Nanobody design against the ArsD repressor

The target is the arsenical resistance operon trans-acting repressor ArsD from Cedecea.

Target sequence, possibly a single domain of the protein: MSRIEIYEAAGCCATSSVNVQRSDLQWNADLDWAKQNGIAIQRYNLAKNPASFINNPIVKNVLNDVGSGALPVVLVDGVLAMSGTRPARADLARWANVPFTQDWEQHDAEPRCCTIPRQP

Starting nanobody, numbered sequentially like the target and not by an antibody scheme: QVQLQESGGGLVQAGGSLRLSCAASGNTSDIFVMGWYRQAPGKEREFVAAIFSFGLTIYADSVKGRFTISRDNAKNTVYLQMNSLKPEDTAVYYCASDLGAYWGQGTQVTVSS

In silico complex, binder last:
Amino acid sequence: MSRIEIYEAAGCCATSSVNVQRSDLQWNADLDWAKQNGIAIQRYNLAKNPASFINNPIVKNVLNDVGSGALPVVLVDGVLAMSGTRPARADLARWANVPFTQDWEQHDAEPRCCTIPRQP
Amino acid sequence: QVQLQESGGGLVQAGGSLRLSCAASGNTSDIFVMGWYRQAPGKEREFVAAIFSFGLTIYADSVKGRFTISRDNAKNTVYLQMNSLKPEDTAVYYCASDLGAYWGQGTQVTVSS
Repeated sequence: MSRIEIYEAAGCCATSSVNVQRSDLQWNADLDWAKQNGIAIQRYNLAKNPASFINNPIVKNVLNDVGSGALPVVLVDGVLAMSGTRPARADLARWANVPFTQDWEQHDAEPRCCTIPRQP
Repeated sequence: QVQLQESGGGLVQAGGSLRLSCAASGNTSDIFVMGWYRQAPGKEREFVAAIFSFGLTIYADSVKGRFTISRDNAKNTVYLQMNSLKPEDTAVYYCASDLGAYWGQGTQVTVSS
């Protein structure tokens, strides 16, 4: 199982639920989904875990190059996989090599001819 | 390779203000975060505030709303504006780079009642 590490901004995770935005609710749901599907994710918060950011040269360099807009930064097996955008469930599944049905994240345009998406 | 020099400490009455400065010299291009720690007599050194190279700031809960950290990149200098000072803020304040990779000599802040 690949090691997924997500480095996140300090923001609202230190506050009560009354300040949670809708995009944060979706993100929490995606992380809960990942946990339920056996996808292990290590999360680091800049306010609570600043040493983790300093001690990772990839994360440090991306933040120095791009600024706070680089957050969240996602590493897979220690290699930069994504920055500036929260991963979708399909991304998490792909990195962890976990089967994932695509009906969740994408509108199927239409199933054609019965053969297409069922073939691994 | 990085030298840190604090200034601006002194004696102030409770409720007053002070502004600390920390000038960095040497190989400063590699500094990711600069910040302030303090140590009162008989206590452990504690985190006060930090500012990252990309501008984000973090504060200890005990100083939020009273202290403000800022940076002048042209001067490689970090400032700590301390308002509404209390006697419990009395300490030696240390500037640090990268959470303690380099330390300054410290500057005394004394808040009298």

All structures and binding effects described here are predicted by computation, and none has been measured in a laboratory.

Trial 1 makes the mutation L99M in the nanobody's CDR3, and it underperforms the starting design in silico. The original leucine rests against the target's P50, A51 and I54, a small nonpolar patch on a helical surface. With methionine, the complex cannot be modelled reliably, so its new contacts are unknown. Methionine is also hydrophobic, but it is longer and more flexible, and the patch may prefer leucine's compact, branched shape. The starting design remains the incumbent, the best so far and the basis for the next mutation.

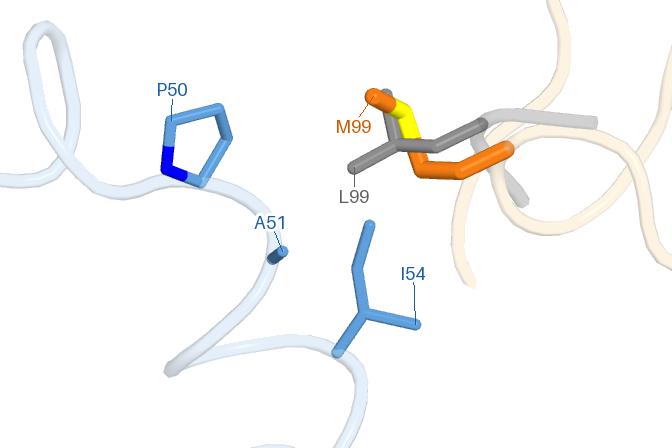
L99M beside target residues P50, A51 and I54, with the old side chain in gray, the new one in orange and the target's residues in blue. Throughout, dashed lines are the polar contacts of just the one model drawn; only those that persist from model to model count as bonds in the text.

Trial 2 tests D98S, also in CDR3. In silico, the variant underperforms the incumbent. The aspartate only grazes the target's I54, and the serine variant has no dependable predicted placement. So faint a contact does not explain the loss, although the acidic group could matter for loop shape or for attraction to nearby positive charge. D98 stays.

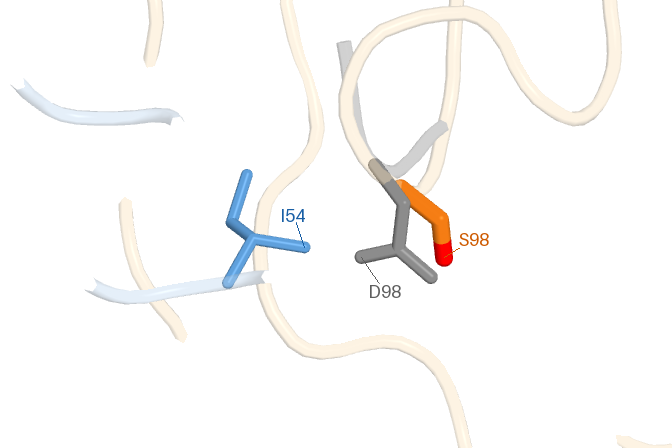
D98S near target residue I54, with the variant laid onto the earlier design's pose.

Trial 3 combines F54L in CDR2 with L99F in CDR3, and the pair underperforms in silico. The binder's F54 lies across the target's L46, L63, G67 and S68, while L99 covers the patch around P50. One mutation trades a broad ring for a smaller side chain and the other does the reverse, and the resulting binding mode is uncertain. Either could spoil the fit, so neither can be blamed alone. Both are dropped.

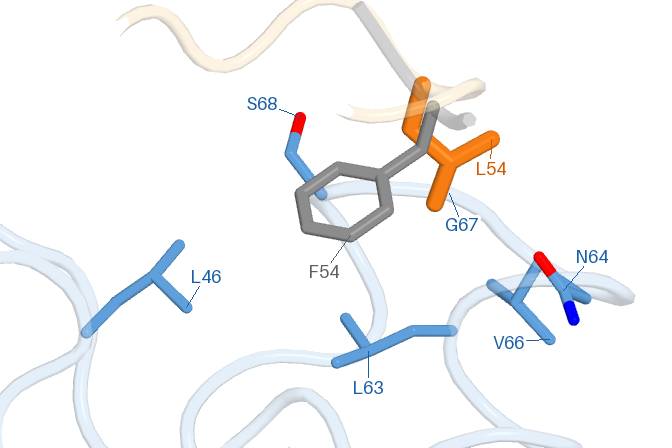
F54L among target residues L46, L63, G67 and S68, with the variant laid onto the earlier design's pose.

Trial 4 introduces F32Y in CDR1, which underperforms the incumbent in silico. The phenylalanine sits against the target's I54, K60, L63 and N64. Tyrosine adds only a hydroxyl, yet the prediction no longer settles on a trustworthy complex. The site may lack room for the extra atom, or a partner for a polar group near those hydrophobic side chains. The mutation is discarded.

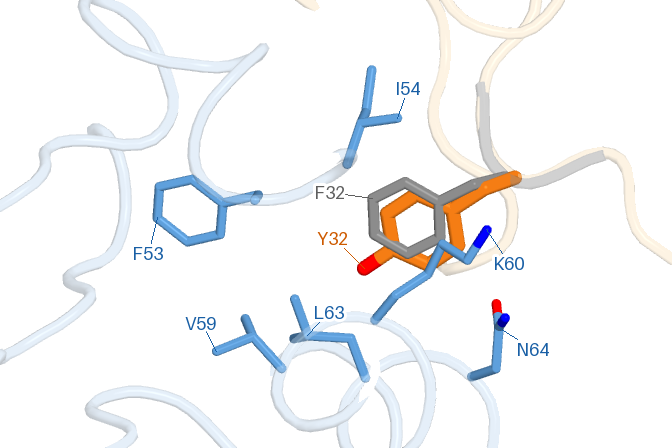
F32Y near target residues F53, I54, K60, L63 and N64, with the variant laid onto the earlier design's pose.

Trial 5 places F52I in CDR2, and the design underperforms in silico. The binder's F52 leans on the target's L46, a loop residue, whereas the isoleucine variant cannot be positioned with confidence. Isoleucine keeps the hydrophobic character but gives up the reach and flat face of the ring, which suggests that shape matters here. The incumbent is unchanged.

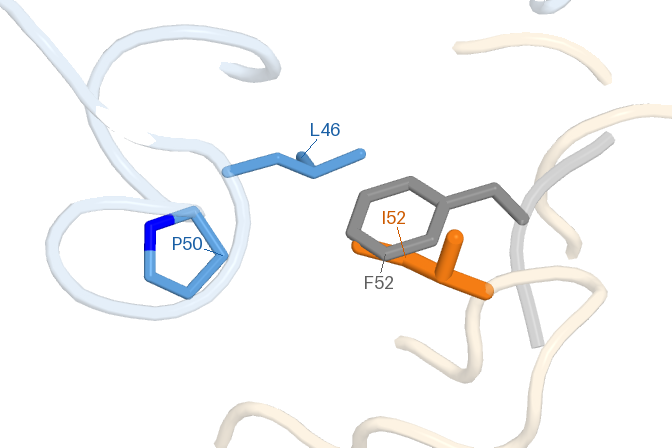
F52I beside target residues L46 and P50.

Trial 6 makes L56T in CDR2. This variant outperforms the incumbent in silico. Leucine and threonine both contact the target's L46, so the contacts alone do not account for the gain. One possibility is that the smaller, partly polar threonine keeps a useful nonpolar contact while tolerating nearby water better. The T56 design becomes the incumbent.

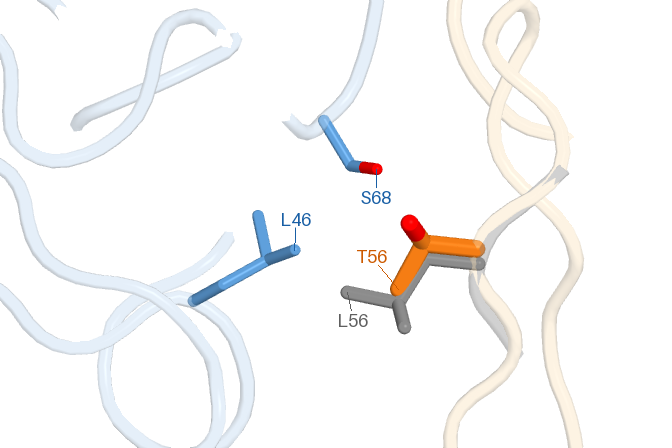
L56T near target residues L46 and S68.

Trial 7 pairs F32L with V33L in CDR1, and together they outperform the incumbent in silico. In the T56 design, F32 contacts the target's F53, I54, K60, L63 and N64. The smaller L32 keeps I54, K60 and L63, and L33 meets I54 just as valine did. The surroundings change too. The binder's D30 gains a backbone hydrogen bond to the target's K60, and the binder's D98 now presses against I54 and forms a salt bridge with K60. The hydrogen bond from the binder's S53 to the target's N64 is lost.

Less bulk at position 32 and more at 33 may let the nanobody settle so that both CDR1 and CDR3 reach the lysine. This trial cannot divide the credit between the mutations, and both are carried forward.

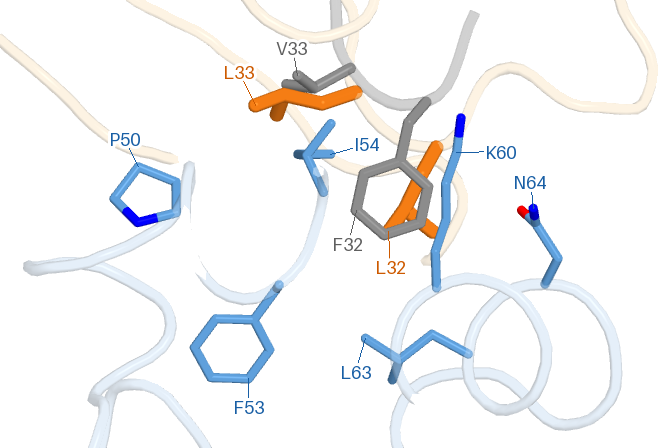
F32L and V33L against target residues P50, F53, I54, K60, L63 and N64.

Trial 8 changes CDR1 with D30T and L33F. The result underperforms the incumbent in silico by a wide margin. Beforehand, the backbone of D30 bonds to the target's K60 and L33 contacts I54; afterwards, no reliable complex is predicted. A backbone bond does not strictly need aspartate, but threonine removes a negative charge near the lysine and could reshape the loop. Phenylalanine might also crowd I54. The two effects cannot be separated, and neither mutation is kept.

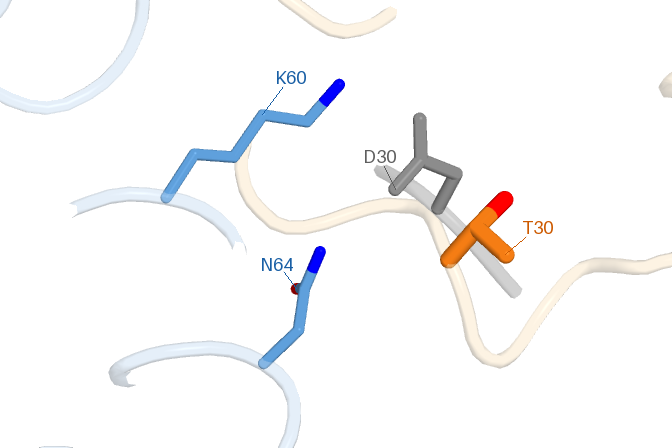
D30T near target residues K60 and N64.

Trial 9 combines L33M with the reversion T56L, and it heavily underperforms in silico. M33 still contacts the target's I54, and L56 touches A10 as well as L46. Elsewhere, however, the binder's D30 loses its backbone bond to K60, L32 loses I54, and L99 loses P50. The interface seems to shift, gaining a little at one spot while loosening across CDR1 and CDR3. The direction agrees with the preference for threonine in trial 6, but methionine's share of the loss is unknown. The incumbent keeps L33 and T56.

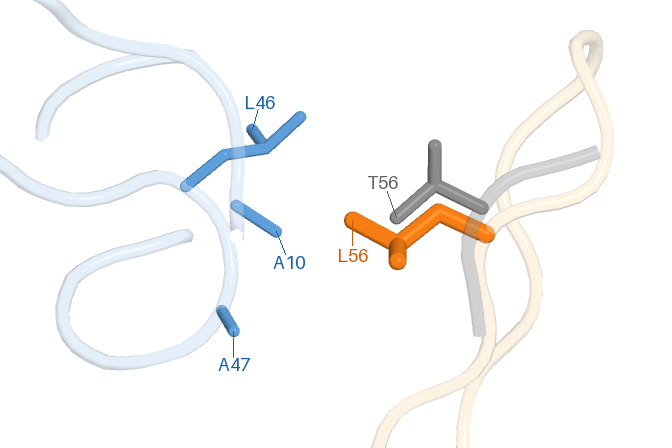
T56L beside target residues A10, L46 and A47.

Trial 10 reverts a single position with L33V. In silico, it underperforms the incumbent by a large amount. Both side chains contact the target's I54, so the identity of the partner offers no explanation. Leucine reaches one carbon farther and may fill the space against I54 more completely. This comparison does isolate position 33: with L32 present, leucine is strongly favored over valine in the prediction. L33 stays.

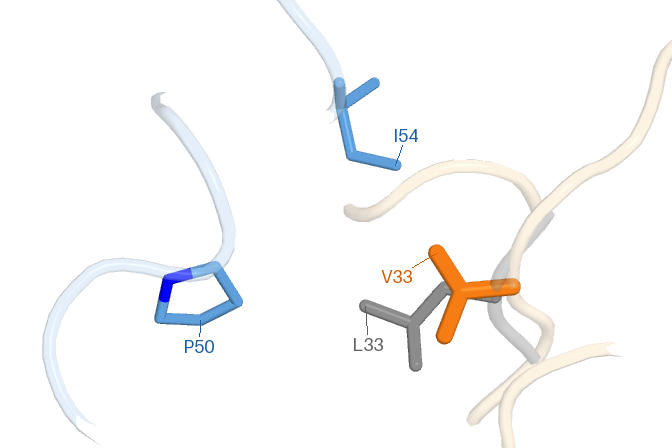
L33V beside target residues P50 and I54.

Trial 11 tests L32W, which substantially underperforms the incumbent in silico. Tryptophan keeps leucine's contacts with the target's I54, K60 and L63, adds F53, and forms a hydrogen bond to N64. Meanwhile, the binder's D30 loses its backbone bond to K60, and D98 loses both its contact with I54 and its salt bridge to K60. These are the very interactions that appeared in trial 7. The large ring probably props the neighboring loops away from the target, a reading that also fits the poor showing of tyrosine. A residue can gain contacts of its own while the interface as a whole suffers. L32 is retained.

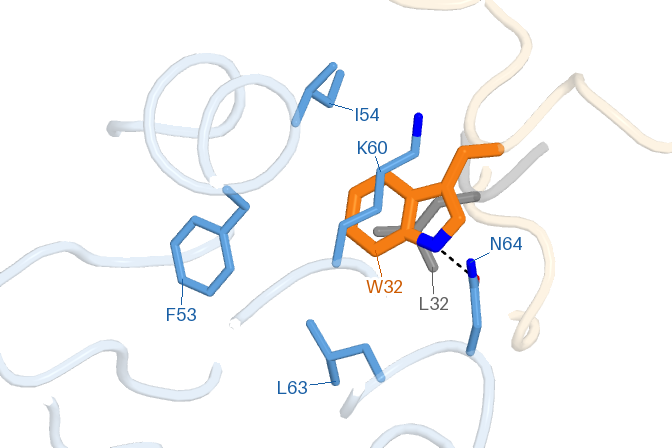
L32W among target residues F53, I54, K60, L63 and N64.

Trial 12 makes F52Y in CDR2, and the variant outperforms the incumbent in silico. The ring still rests on the target's L46, and the new hydroxyl can account for an added hydrogen bond to that residue's backbone. Loops often leave backbone groups free for such pairing. Tyrosine thus appears to keep the aromatic shape that isoleucine lacked while adding a directional anchor. The same substitution fared differently at position 32, a reminder that a hydroxyl's value depends on its surroundings. Y52 joins the incumbent.

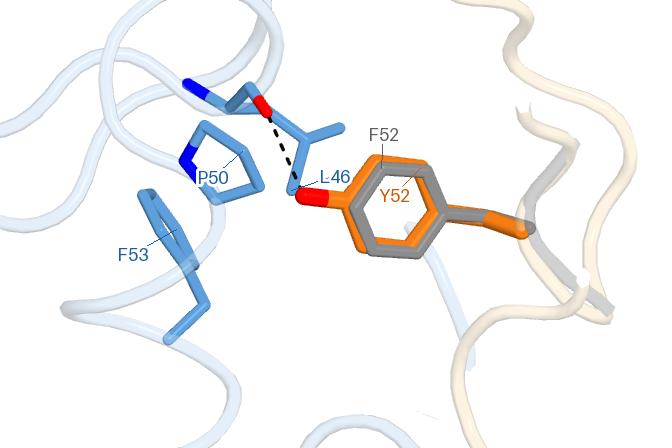
F52Y beside target residues L46, P50 and F53.

Trial 13 introduces L99G in CDR3. It underperforms in silico. Leucine covers the target's P50, A51 and I54, whereas glycine retains only a marginal contact with I54. Removing the side chain presumably leaves the nonpolar patch uncovered and may make the loop more mobile. Taken with the methionine result, this points to a need for hydrophobic bulk of the proper shape. The incumbent keeps L99.

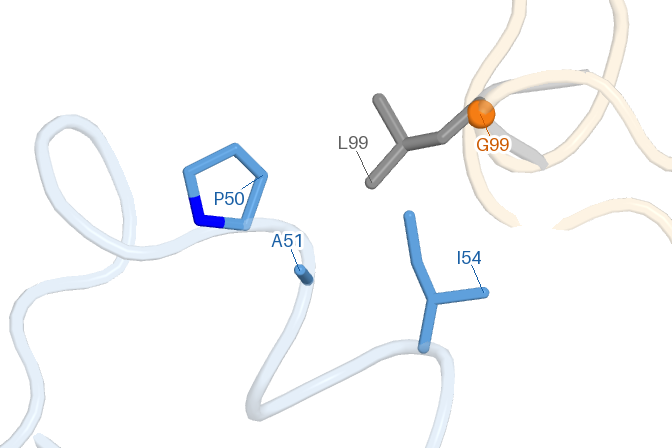
L99G near target residues P50, A51 and I54.

Trial 14 tries S29G in CDR1, and it performs about on a par with the incumbent in silico. Serine and glycine each just brush the target's N64. The position lies at the margin of the interface, where the serine side chain seems to contribute little. With no gain, the mutation is not carried forward.

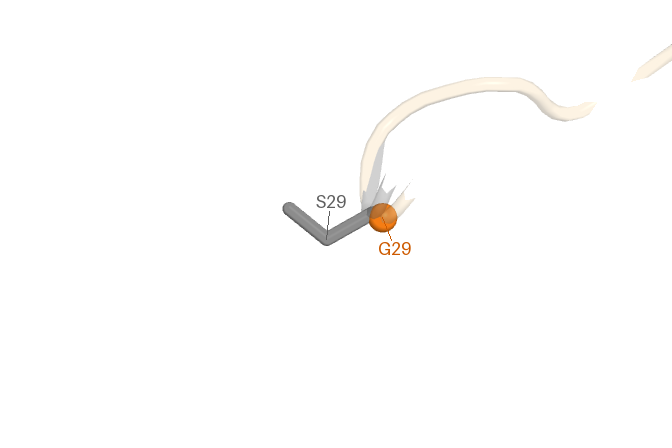
S29G, with no target residue close enough to be drawn.

Trial 15 makes F54E in CDR2, which underperforms the incumbent severely in silico. The phenylalanine spans the target's L46, L63, G67 and S68, and the glutamate variant yields no credible binding arrangement. Leucine side chains and the flat surface offered by a glycine suit an aromatic ring, and none of these partners can balance a negative charge. Burying a carboxylate there is likely to be costly. F54 stays.

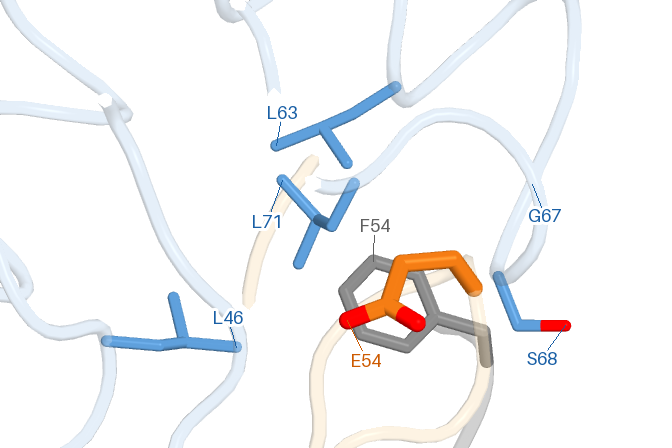
F54E among target residues L46, L63, G67, S68 and L71.

Trial 16 combines Y52N and S53N in CDR2. In silico, the pair greatly underperforms the incumbent. The binder's Y52 both lies against the target's L46 and bonds to its backbone, while S53 has only a slight contact with N64. With the asparagines, the nanobody's placement becomes unreliable. Asparagine can form hydrogen bonds but lacks tyrosine's reach and ring, so position 52 is a plausible source of the loss, although S53N is not tested alone. Both mutations are dropped.

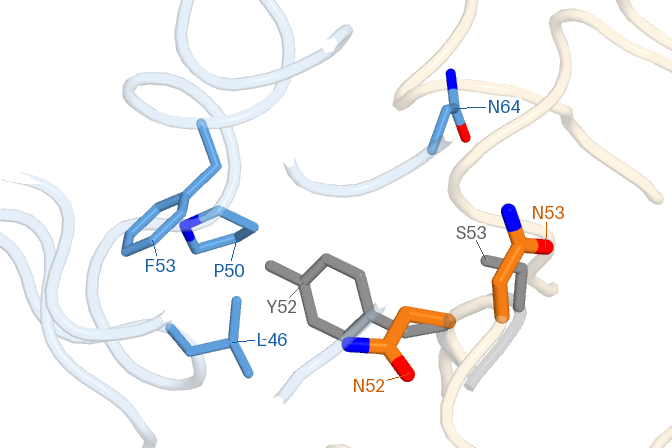
Y52N and S53N near target residues L46, P50, F53 and N64, with the variant laid onto the earlier design's pose.

The best design overall is the one from trial 12, carrying F32L, V33L, F52Y and L56T. It far outperforms the starting nanobody in silico, and its interface is predicted with confidence.

Final nanobody sequence: QVQLQESGGGLVQAGGSLRLSCAASGNTSDILLMGWYRQAPGKEREFVAAIYSFGTTIYADSVKGRFTISRDNAKNTVYLQMNSLKPEDTAVYYCASDLGAYWGQGTQVTVSS

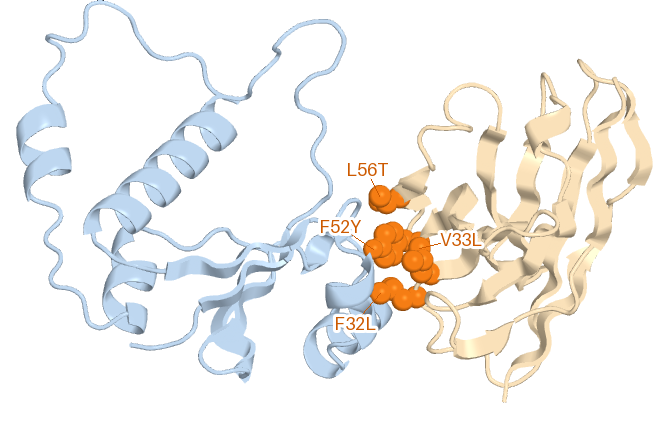
The whole final complex, with the target in pale blue, the binder in pale orange and the side chains that differ from the start as orange spheres.

The predictions favor a binder that fits closely over the target's hydrophobic surface around L46, P50, I54 and L63, with a few well-placed polar anchors. Around the target's I54, they favor leucines at binder positions 32, 33 and 99, with L32 extending to K60 and L63, and L99 to P50 and A51. The target's K60 is the main polar partner, forming a salt bridge with the binder's D98 and a hydrogen bond with the backbone of D30, which also bonds to the target's N64 in the final model.

Around the target's L46, the predictions favor a tyrosine at binder position 52 to pair with the backbone, a phenylalanine at 54 to reach across to L63, G67 and S68, and a small threonine at 56. The binder's I58 covers the target's A47 and P50 but was never varied, and position 29 tolerates either serine or glycine. The predictions count against bulky rings at 32, valine at 33 alongside L32, loss of the ring at 52, a negative charge at 54, serine in place of the acid at 98, and methionine or glycine at 99. They also count against added local contacts that come at the expense of the bonds to K60.